Q: What surface of the target does the binder cover?

A: A mostly helical surface of a prephenate/arogenate dehydrogenase domain-containing protein from Candidatus Pacearchaeota, where hydrophobic side chains lie among charged ones. All structures and binding effects described here are computed, not measured.

Q: Here is the target sequence: MKIGIIGFGNFGKFMASHLKNKSYIIVTDIIDKKEEAEQIGVEFGSLEEVLKQKIIILSVEMENLRDTLHSIKDKISPGTLVLDVCSLKLFSSKLMEDLLPKNIEIIGTHPLFGPQSAKDLIEGMKIAICNIRSNKIDDVKIFCESLGLDVIICSPEEHDRQMAVSQSLTHFIGHVAKNIDLCRVDLSTKTFDDLMNVIEIMKNDTPALFENMQTMNPFAKNMRSIFVDETIKLNKRLSHLST

And here is the starting binder, a 75-residue minibinder: MEFLRDDFEEIMIERLGVDDDEFEEMYDAFLEFYEENRGLSPYDIVERFVDEYPDVVSDPNAFNYYYMFLVVFPR

The predicted pose of the binder on its target:
């Protein structure tokens, strides 16, 4: 089995380094990265060579997905399976469905891990897979399990609904903690030290990443509003106890 | 429509830096364009709107925000 990867940035390299253990990998990027691909032990090729593959993974930033899809939509062989790795599934799934010809199979994915959280070992990490239009969802599940991944099959809507809680709200809270300059102190509990570990991970959010998870997930605003409202209520209740 | 409009307004103001009067004008123009072009796919409607209203397109992400409004946010 041979897999083509479009996009060889930080995540594309991370993904290729793990996929090569189970498949032959050919990657492409707008920047010549042949030396980096050789160091990882995967083939670097042209876009045309990658587009000949029967399985193609789109590993591009969400902001580049439209242009990438537009450039390839008329060059993909009928029956090819296209997958993405975007962290938002409603948007990416609708865009792929609208732009790719009807004879192209589509499965949306979101690895709930990356080079910072997984480092060298991905066993036991979670991946969401969303069947947009394909009869190969079980094959993709089995392949991901062969890498040691825990596979969750869900709709794009259910994915984004859960991510509004587990990611969007969590990062909103972490950014509030960052904005009040919450810092480590010597007189700390284990609970506080665990909180600081989470906050320090969120320092790695780019502004675009944080903004996308807050504004491009249709469920994120409601979750954030609930948290703010409960914070206000709790503060008022505690203030009344002191008077 | 107030729920969907409020979400779209927040995005346009926060990410594109559009003021309230500019937002109102752009929102009304987009809804009129959508109604006049309902025979087209959502992708084609947004692509043509962005191309025909170049003042809207100073942000390279403008397409994504209008597209998200049409196909992602519930109506």

How do they meet?

A: The binder's helix 4 lies against the target's Leu90, Phe91, Lys94, Leu95, Met216 and Pro218. Helix 3 meets the target's Arg66, Leu95 and Leu99, while helix 1 reaches Glu211, Thr215 and Lys221. This design is the first baseline, and every swap is made in the binder.

Q: What happens with Pro42Ser and Tyr43Val in helix 3, plus Phe63Gln in helix 4?

A: Predicted binding is essentially unchanged, so the baseline stays. Tyr43 hydrogen-bonds to the target's Arg66 and touches Leu95 and Leu99, whereas the smaller valine rests against Asp98 and Leu99. Gln63 keeps the phenylalanine's contact with Arg66 and adds a hydrogen bond, which may offset the one lost. Position 42 only grazes the target's Asp98 either way.

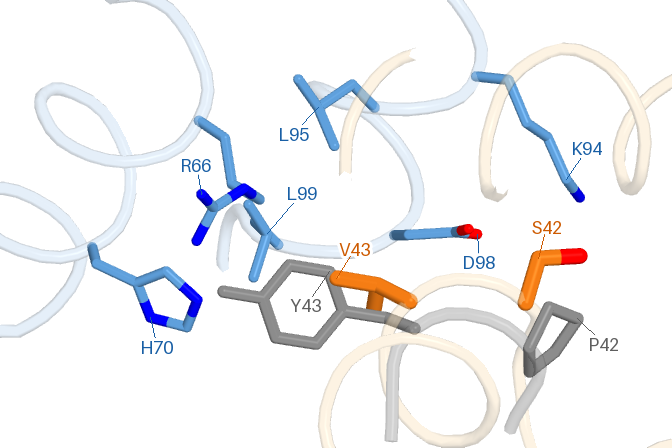
Tyr43Val and Pro42Ser near the target's Arg66, Asp98 and Leu99, with old side chains in gray, new ones in orange and target residues in blue. In every panel, a dashed line is a polar contact in that particular model; some don't hold up in repeat predictions, and the text doesn't count them.

Q: And Tyr43Val with Leu4Asp in the N-terminal loop and Tyr67Phe in helix 4?

A: This variant is predicted to bind about as well as the baseline, which is kept. Without a hydroxyl, Phe67 loses the hydrogen bonds to the target's Asp98 and Lys94 backbone, but its ring still lies against Phe91, Lys94 and Leu95. Val43 trades the bond to Arg66 for a backbone hydrogen bond to Asp98, and the binder's Phe63 gains Leu95. Position 4 has no lasting contact.

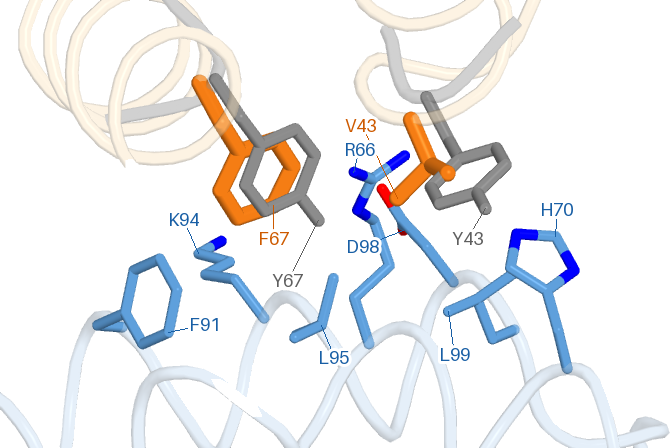
Tyr43Val and Tyr67Phe beside the target's Arg66, Phe91, Lys94, Leu95 and Asp98.

Q: What about Glu47Gln in helix 3, with Phe63Met and Val72Ala in helix 4?

A: They are predicted to diminish binding sharply and are dropped. The variant cannot be placed reliably, so only the old contacts offer clues. Glutamine lacks the charge for Glu47's salt bridge to the target's Arg66, methionine removes the ring beside that arginine, and alanine has less reach toward Leu90 and Pro218. Any of these could matter.

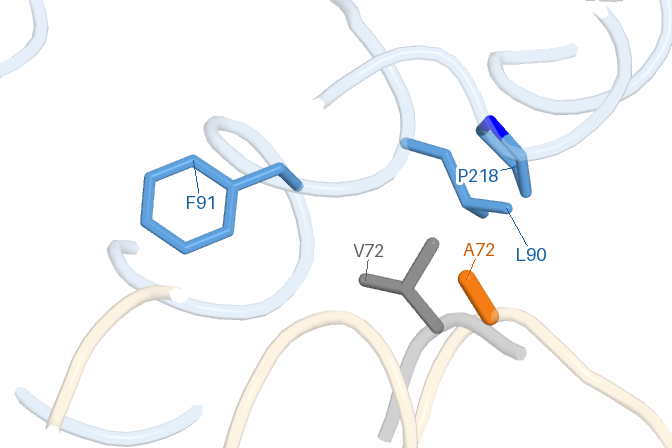
Val72Ala near the target's Leu90, Phe91 and Pro218.

Q: How do the loop swaps Phe3Ala and Ser41Thr fare with Phe30Leu in helix 2?

A: The set is predicted to boost binding and becomes the baseline. Thr41, with its extra methyl group, touches the target's Asp98, where serine had no stable contact. Positions 3 and 30 stay clear of the target. Elsewhere, the binder's Tyr43 gains His70 and a backbone hydrogen bond to Asp98, and Met68 gains Leu90, while Val72 leaves Leu90 and Phe73 leaves Pro218. The binder may be settling differently, though no single swap can be credited.

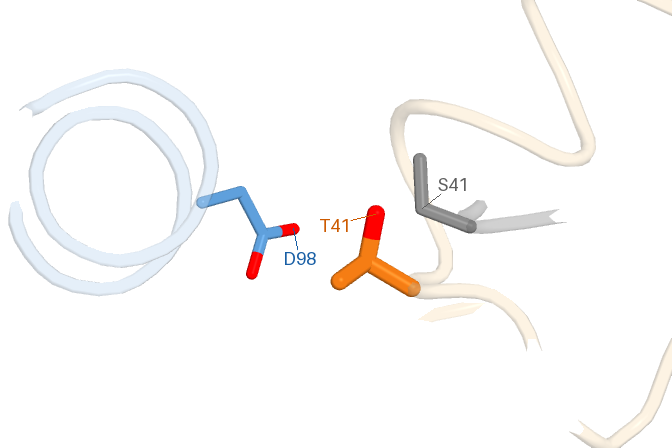
Ser41Thr beside the target's Asp98.

Q: What comes of Arg15Gln in helix 1, Tyr27Leu in helix 2 and Pro42Ser?

A: Together they are predicted to boost binding, and all are carried forward. Neutral Gln15 gives up the salt bridge to the target's Glu211 and lies against Thr215. The binder's Asp7 also loses its salt bridge to Lys221, but Phe8 now meets Pro218, and Ile11 meets Thr215 and Lys221. Closer packing along helix 1 plausibly outweighs the lost charge pairs. Ser42 only brushes the target's Lys94, which proline rested on, and position 27 remains off the interface.

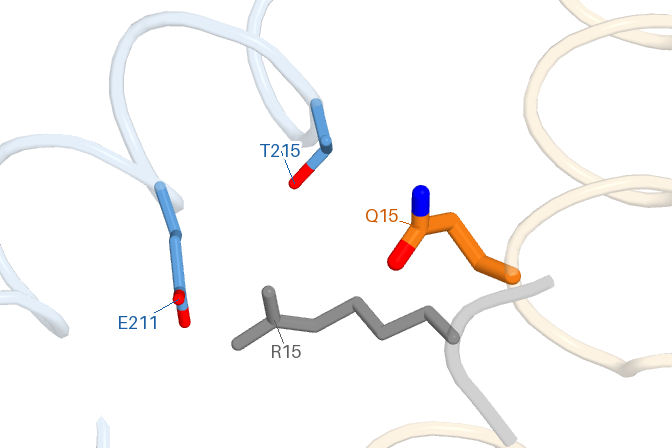
Arg15Gln near the target's Glu211 and Thr215.

Q: And Ile11Val in helix 1 with Asn64Asp in helix 4?

A: The pair is predicted to boost binding, making this the baseline. Val11 keeps the contacts with the target's Thr215 and Lys221 despite being one carbon smaller. Asp64 stays on Phe91, leaves Met216 and uses its new charge to pair with Arg66, as the binder's Tyr43 loses its hydrogen bond to that arginine. The backbone of the binder's Met1 also gains a hydrogen bond to Arg161. Either new interaction may contribute.

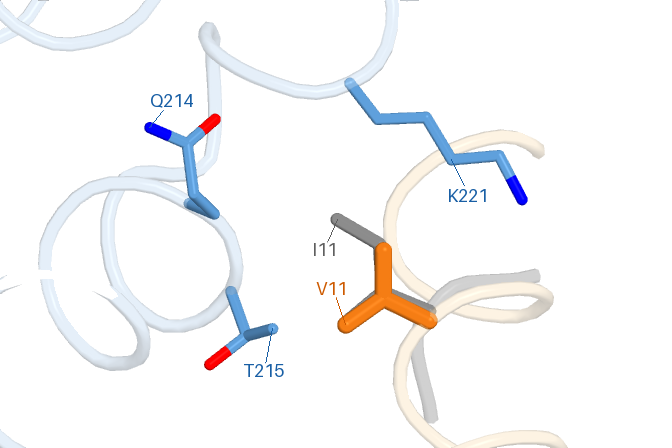
Ile11Val beside the target's Gln214, Thr215 and Lys221.

Q: What do Leu4Asp, Tyr43Val and Tyr67Phe do on this baseline?

A: Here they are predicted to boost binding, and they are adopted. Val43 keeps the target's Leu95, Asp98 and Leu99 but withdraws from Arg66 and His70. The binder's Glu47 now forms a salt bridge with Arg66, replacing Asp64 there, and a hydrogen bond with His70, perhaps because the bulky tyrosine is gone. The backbone of the binder's Ser42 also bonds to Asp98. Phe67 again keeps its packing without the hydroxyl's bonds, and Asp4 loses leucine's contact with Asn222, just skimming Pro218. These swaps were neutral earlier, so their value appears to depend on the surrounding sequence.

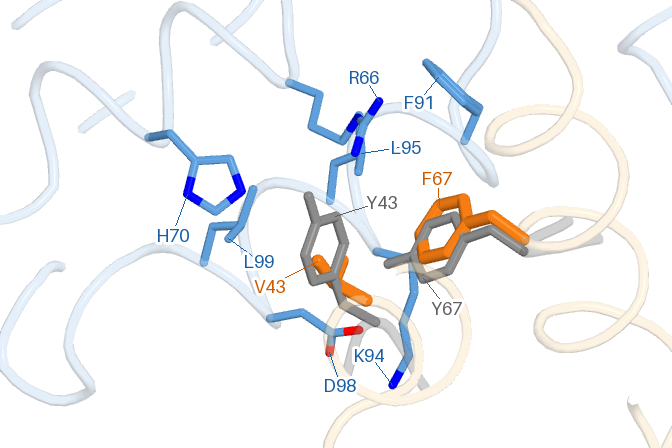
Tyr43Val and Tyr67Phe among the target's Arg66, His70, Phe91, Leu95, Asp98 and Leu99.

Q: What about Glu47Asp with Phe67Tyr and Met68Ile in helix 4?

A: This combination is predicted to diminish binding greatly and is set aside. Asp47 keeps the charge but seems too short, losing the target's Arg66 and scarcely reaching His70. Branched Ile68 keeps Leu90, Phe91 and Met216 but misses Pro218. The binder's Val43 and Phe63 leave Leu95, and Ser42 loses its bond to Asp98. Tyr67 recovers its hydrogen bonds, but they do not rescue the variant.

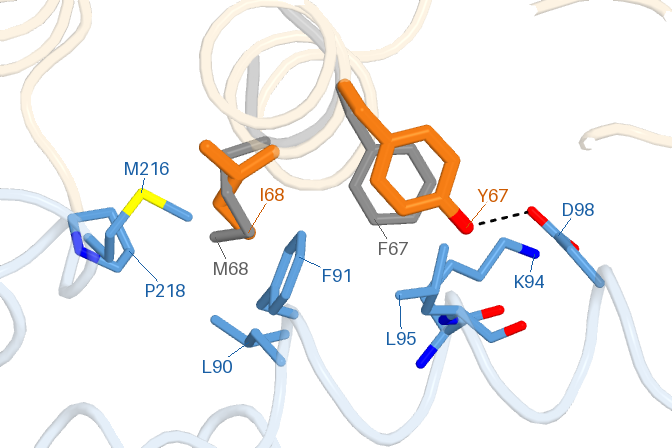
Phe67Tyr and Met68Ile near the target's Phe91, Lys94, Asp98, Met216 and Pro218.

Q: And Glu47Asp alongside Ala3Glu and Phe63Trp?

A: These are predicted to diminish binding severely, so the baseline holds. No dependable pose emerges. In the baseline, Ala3 has come to sit on the target's Pro218 and Phe219, a nonpolar spot that may disfavor glutamate. Tryptophan could crowd the place Phe63 fills by Arg66 and Leu95, and position 47 is shortened again.

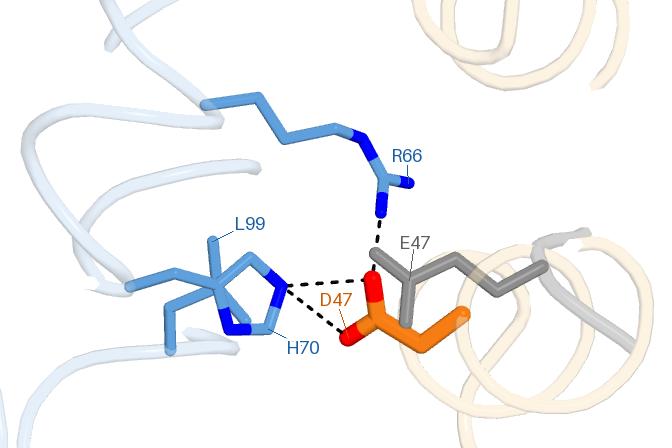
Glu47Asp near the target's Arg66, His70 and Leu99.

Q: How do Phe8Val and Glu14Trp in helix 1 fare with Arg75Tyr at the C-terminus?

A: They are also predicted to diminish binding sharply and are not kept. With no trustworthy pose, the cause is uncertain. Valine removes the ring that covers the target's Pro218, and tryptophan cannot replace Glu14's salt bridge to Lys221. Arg75 has no persistent contact to lose.

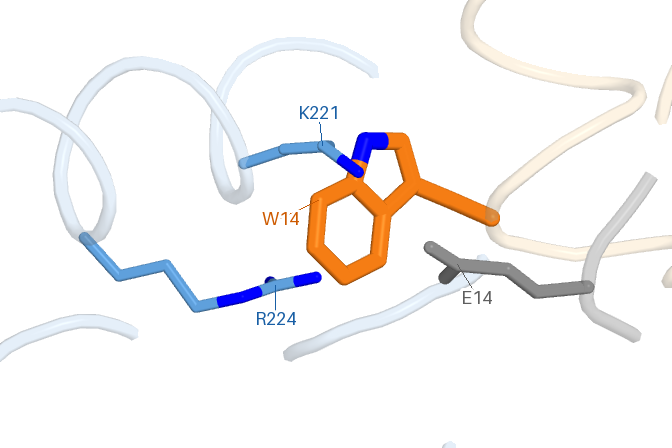
Glu14Trp near the target's Lys221 and Arg224, with the variant laid onto the baseline's pose.

Q: What happens with Met1Ser, Glu47Asp and Tyr65His in helix 4?

A: The variant is predicted to diminish binding and is passed over. Met1 lies against the target's Arg161, Phe219 and Met223, while little Ser1 hardly reaches Arg161. Asp47 again falls short of bonding to Arg66 and His70. His65 keeps Met216 but loses tyrosine's packing and hydrogen bond with Thr215. The binder's Val43 and Phe63 also leave Leu95. Its Asp4 picks up Phe219 and a salt bridge to Arg161, apparently too little to compensate.

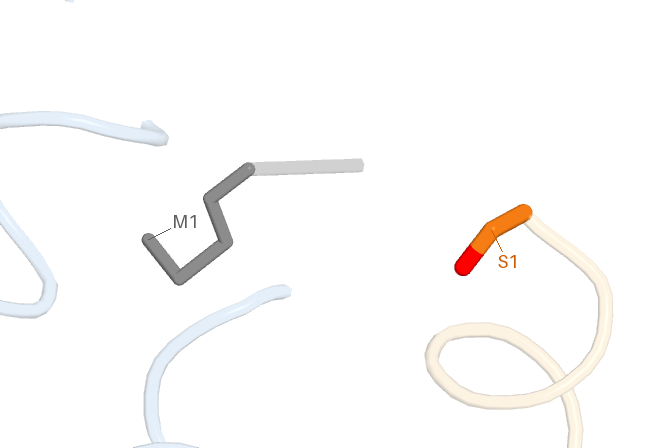
Met1Ser, with the baseline binder laid onto the variant's pose and no target residue close enough to draw.

Q: And Tyr65His with Asp20Glu in helix 2?

A: A large loss of binding is predicted, and the baseline stays. The pose is unreliable, but Asp20 has no regular target contact and its swap is conservative. Suspicion therefore falls on histidine, which is shorter and may not span the target's Thr215 and Met216 as tyrosine does. The contacts do not explain why this pair fares worse than the previous variant.

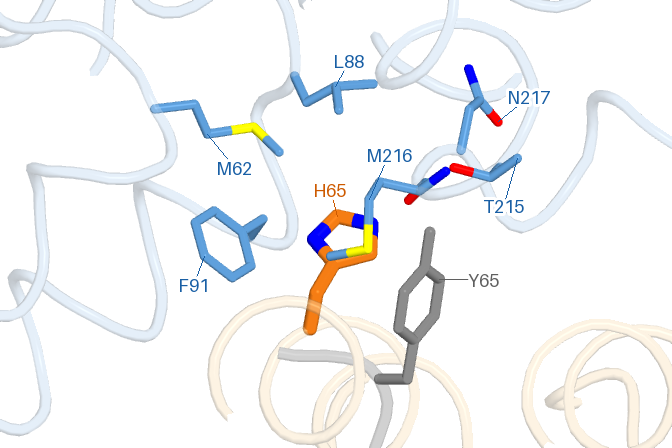
Tyr65His near the target's Phe91, Thr215 and Met216, with the variant laid onto the baseline's pose.

Q: What about Tyr65Leu with Ala3Glu?

A: These are predicted to diminish binding greatly and are discarded. Leu65 touches the target's Phe91 and Met216, but it has no hydroxyl and loses Thr215. Glu3 comes away from Pro218 and Phe219. The binder also loses Met1's hydrogen bond to Arg161 and Glu14's salt bridge to Lys221, suggesting that its whole N-terminal region loosens.

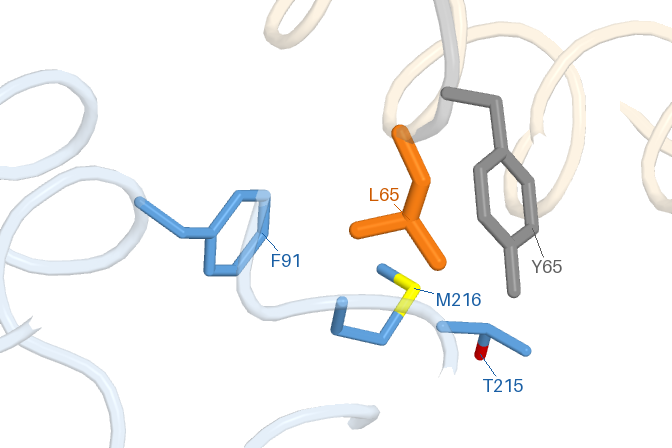
Tyr65Leu beside the target's Phe91, Thr215 and Met216.

Q: How do Asp7Asn in helix 1 and Val43Met and Glu47Thr in helix 3 fare?

A: They are predicted to diminish binding, so none is retained. Short, neutral Thr47 loses both the target's Arg66 and His70. The longer Met43 reaches Arg66 but gives up Leu95, as does the binder's Phe63. The binder's Asp64 pairs with Arg66 again and leaves Met216, seemingly an incomplete substitute for Glu47. Asn7 touches Lys221 just as aspartate does.

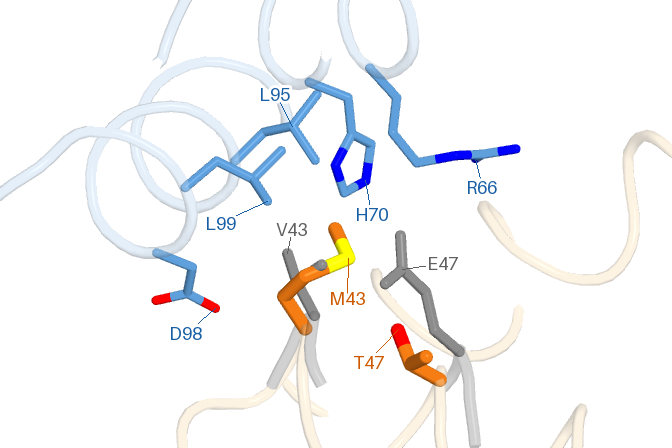
Val43Met and Glu47Thr near the target's Arg66, His70, Leu95, Asp98 and Leu99.

Q: And Met1Ser, Tyr65Leu and Met68Ile together?

A: They are predicted to diminish binding sharply, leaving the baseline in place. No credible pose is found. In earlier variants these replacements lost contact with the target's Phe219 and Met223, Thr215, and Pro218, respectively, so together they may strip too much from one patch.

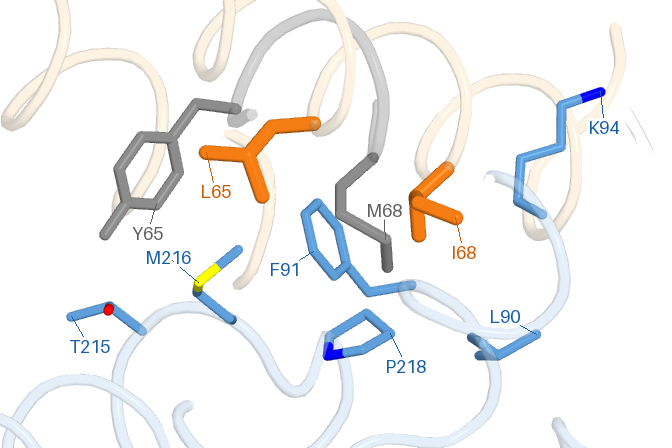
Met68Ile and Tyr65Leu near the target's Leu90, Phe91, Thr215, Met216 and Pro218.

Q: Which design is best overall?

A: The standing baseline, which is predicted to bind far better than the start and has a confidently modelled interface. It carries Phe3Ala, Leu4Asp, Ile11Val, Arg15Gln, Tyr27Leu, Phe30Leu, Ser41Thr, Pro42Ser, Tyr43Val, Asn64Asp and Tyr67Phe.

Its sequence is: MEADRDDFEEVMIEQLGVDDDEFEEMLDALLEFYEENRGLTSVDIVERFVDEYPDVVSDPNAFDYYFMFLVVFPR

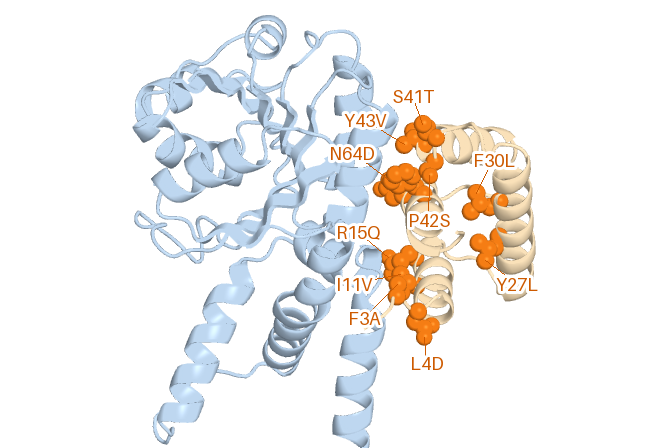
The final complex, with the target in pale blue, the binder in pale orange and side chains that differ from the start as orange spheres.

Q: What does this target want from a binder?

A: The predictions favor a hydrophobic center on helix 4, with Phe63, Phe67 and Met68 covering the target's Leu95, Phe91 and Pro218. The binder's Tyr65 adds a ring and hydroxyl against Thr215 and Met216, whereas position 67 needs no hydroxyl. On helix 3, they favor a compact Val43 by the target's Asp98 and Leu99, with a long, acidic Glu47 reaching Arg66 and His70. Toward the N-terminus, they favor nonpolar Met1, Ala3 and Phe8 around the target's Pro218, Phe219 and Met223, and acidic Glu10 and Glu14 facing Lys221.

The clearest things to avoid are shortening or neutralizing Glu47 and replacing Tyr65, since every such variant is predicted to bind less well. Serine at position 1, glutamate at 3 and isoleucine at 68 also look unfavorable. Because the swaps always come in groups, each of these preferences remains an inference.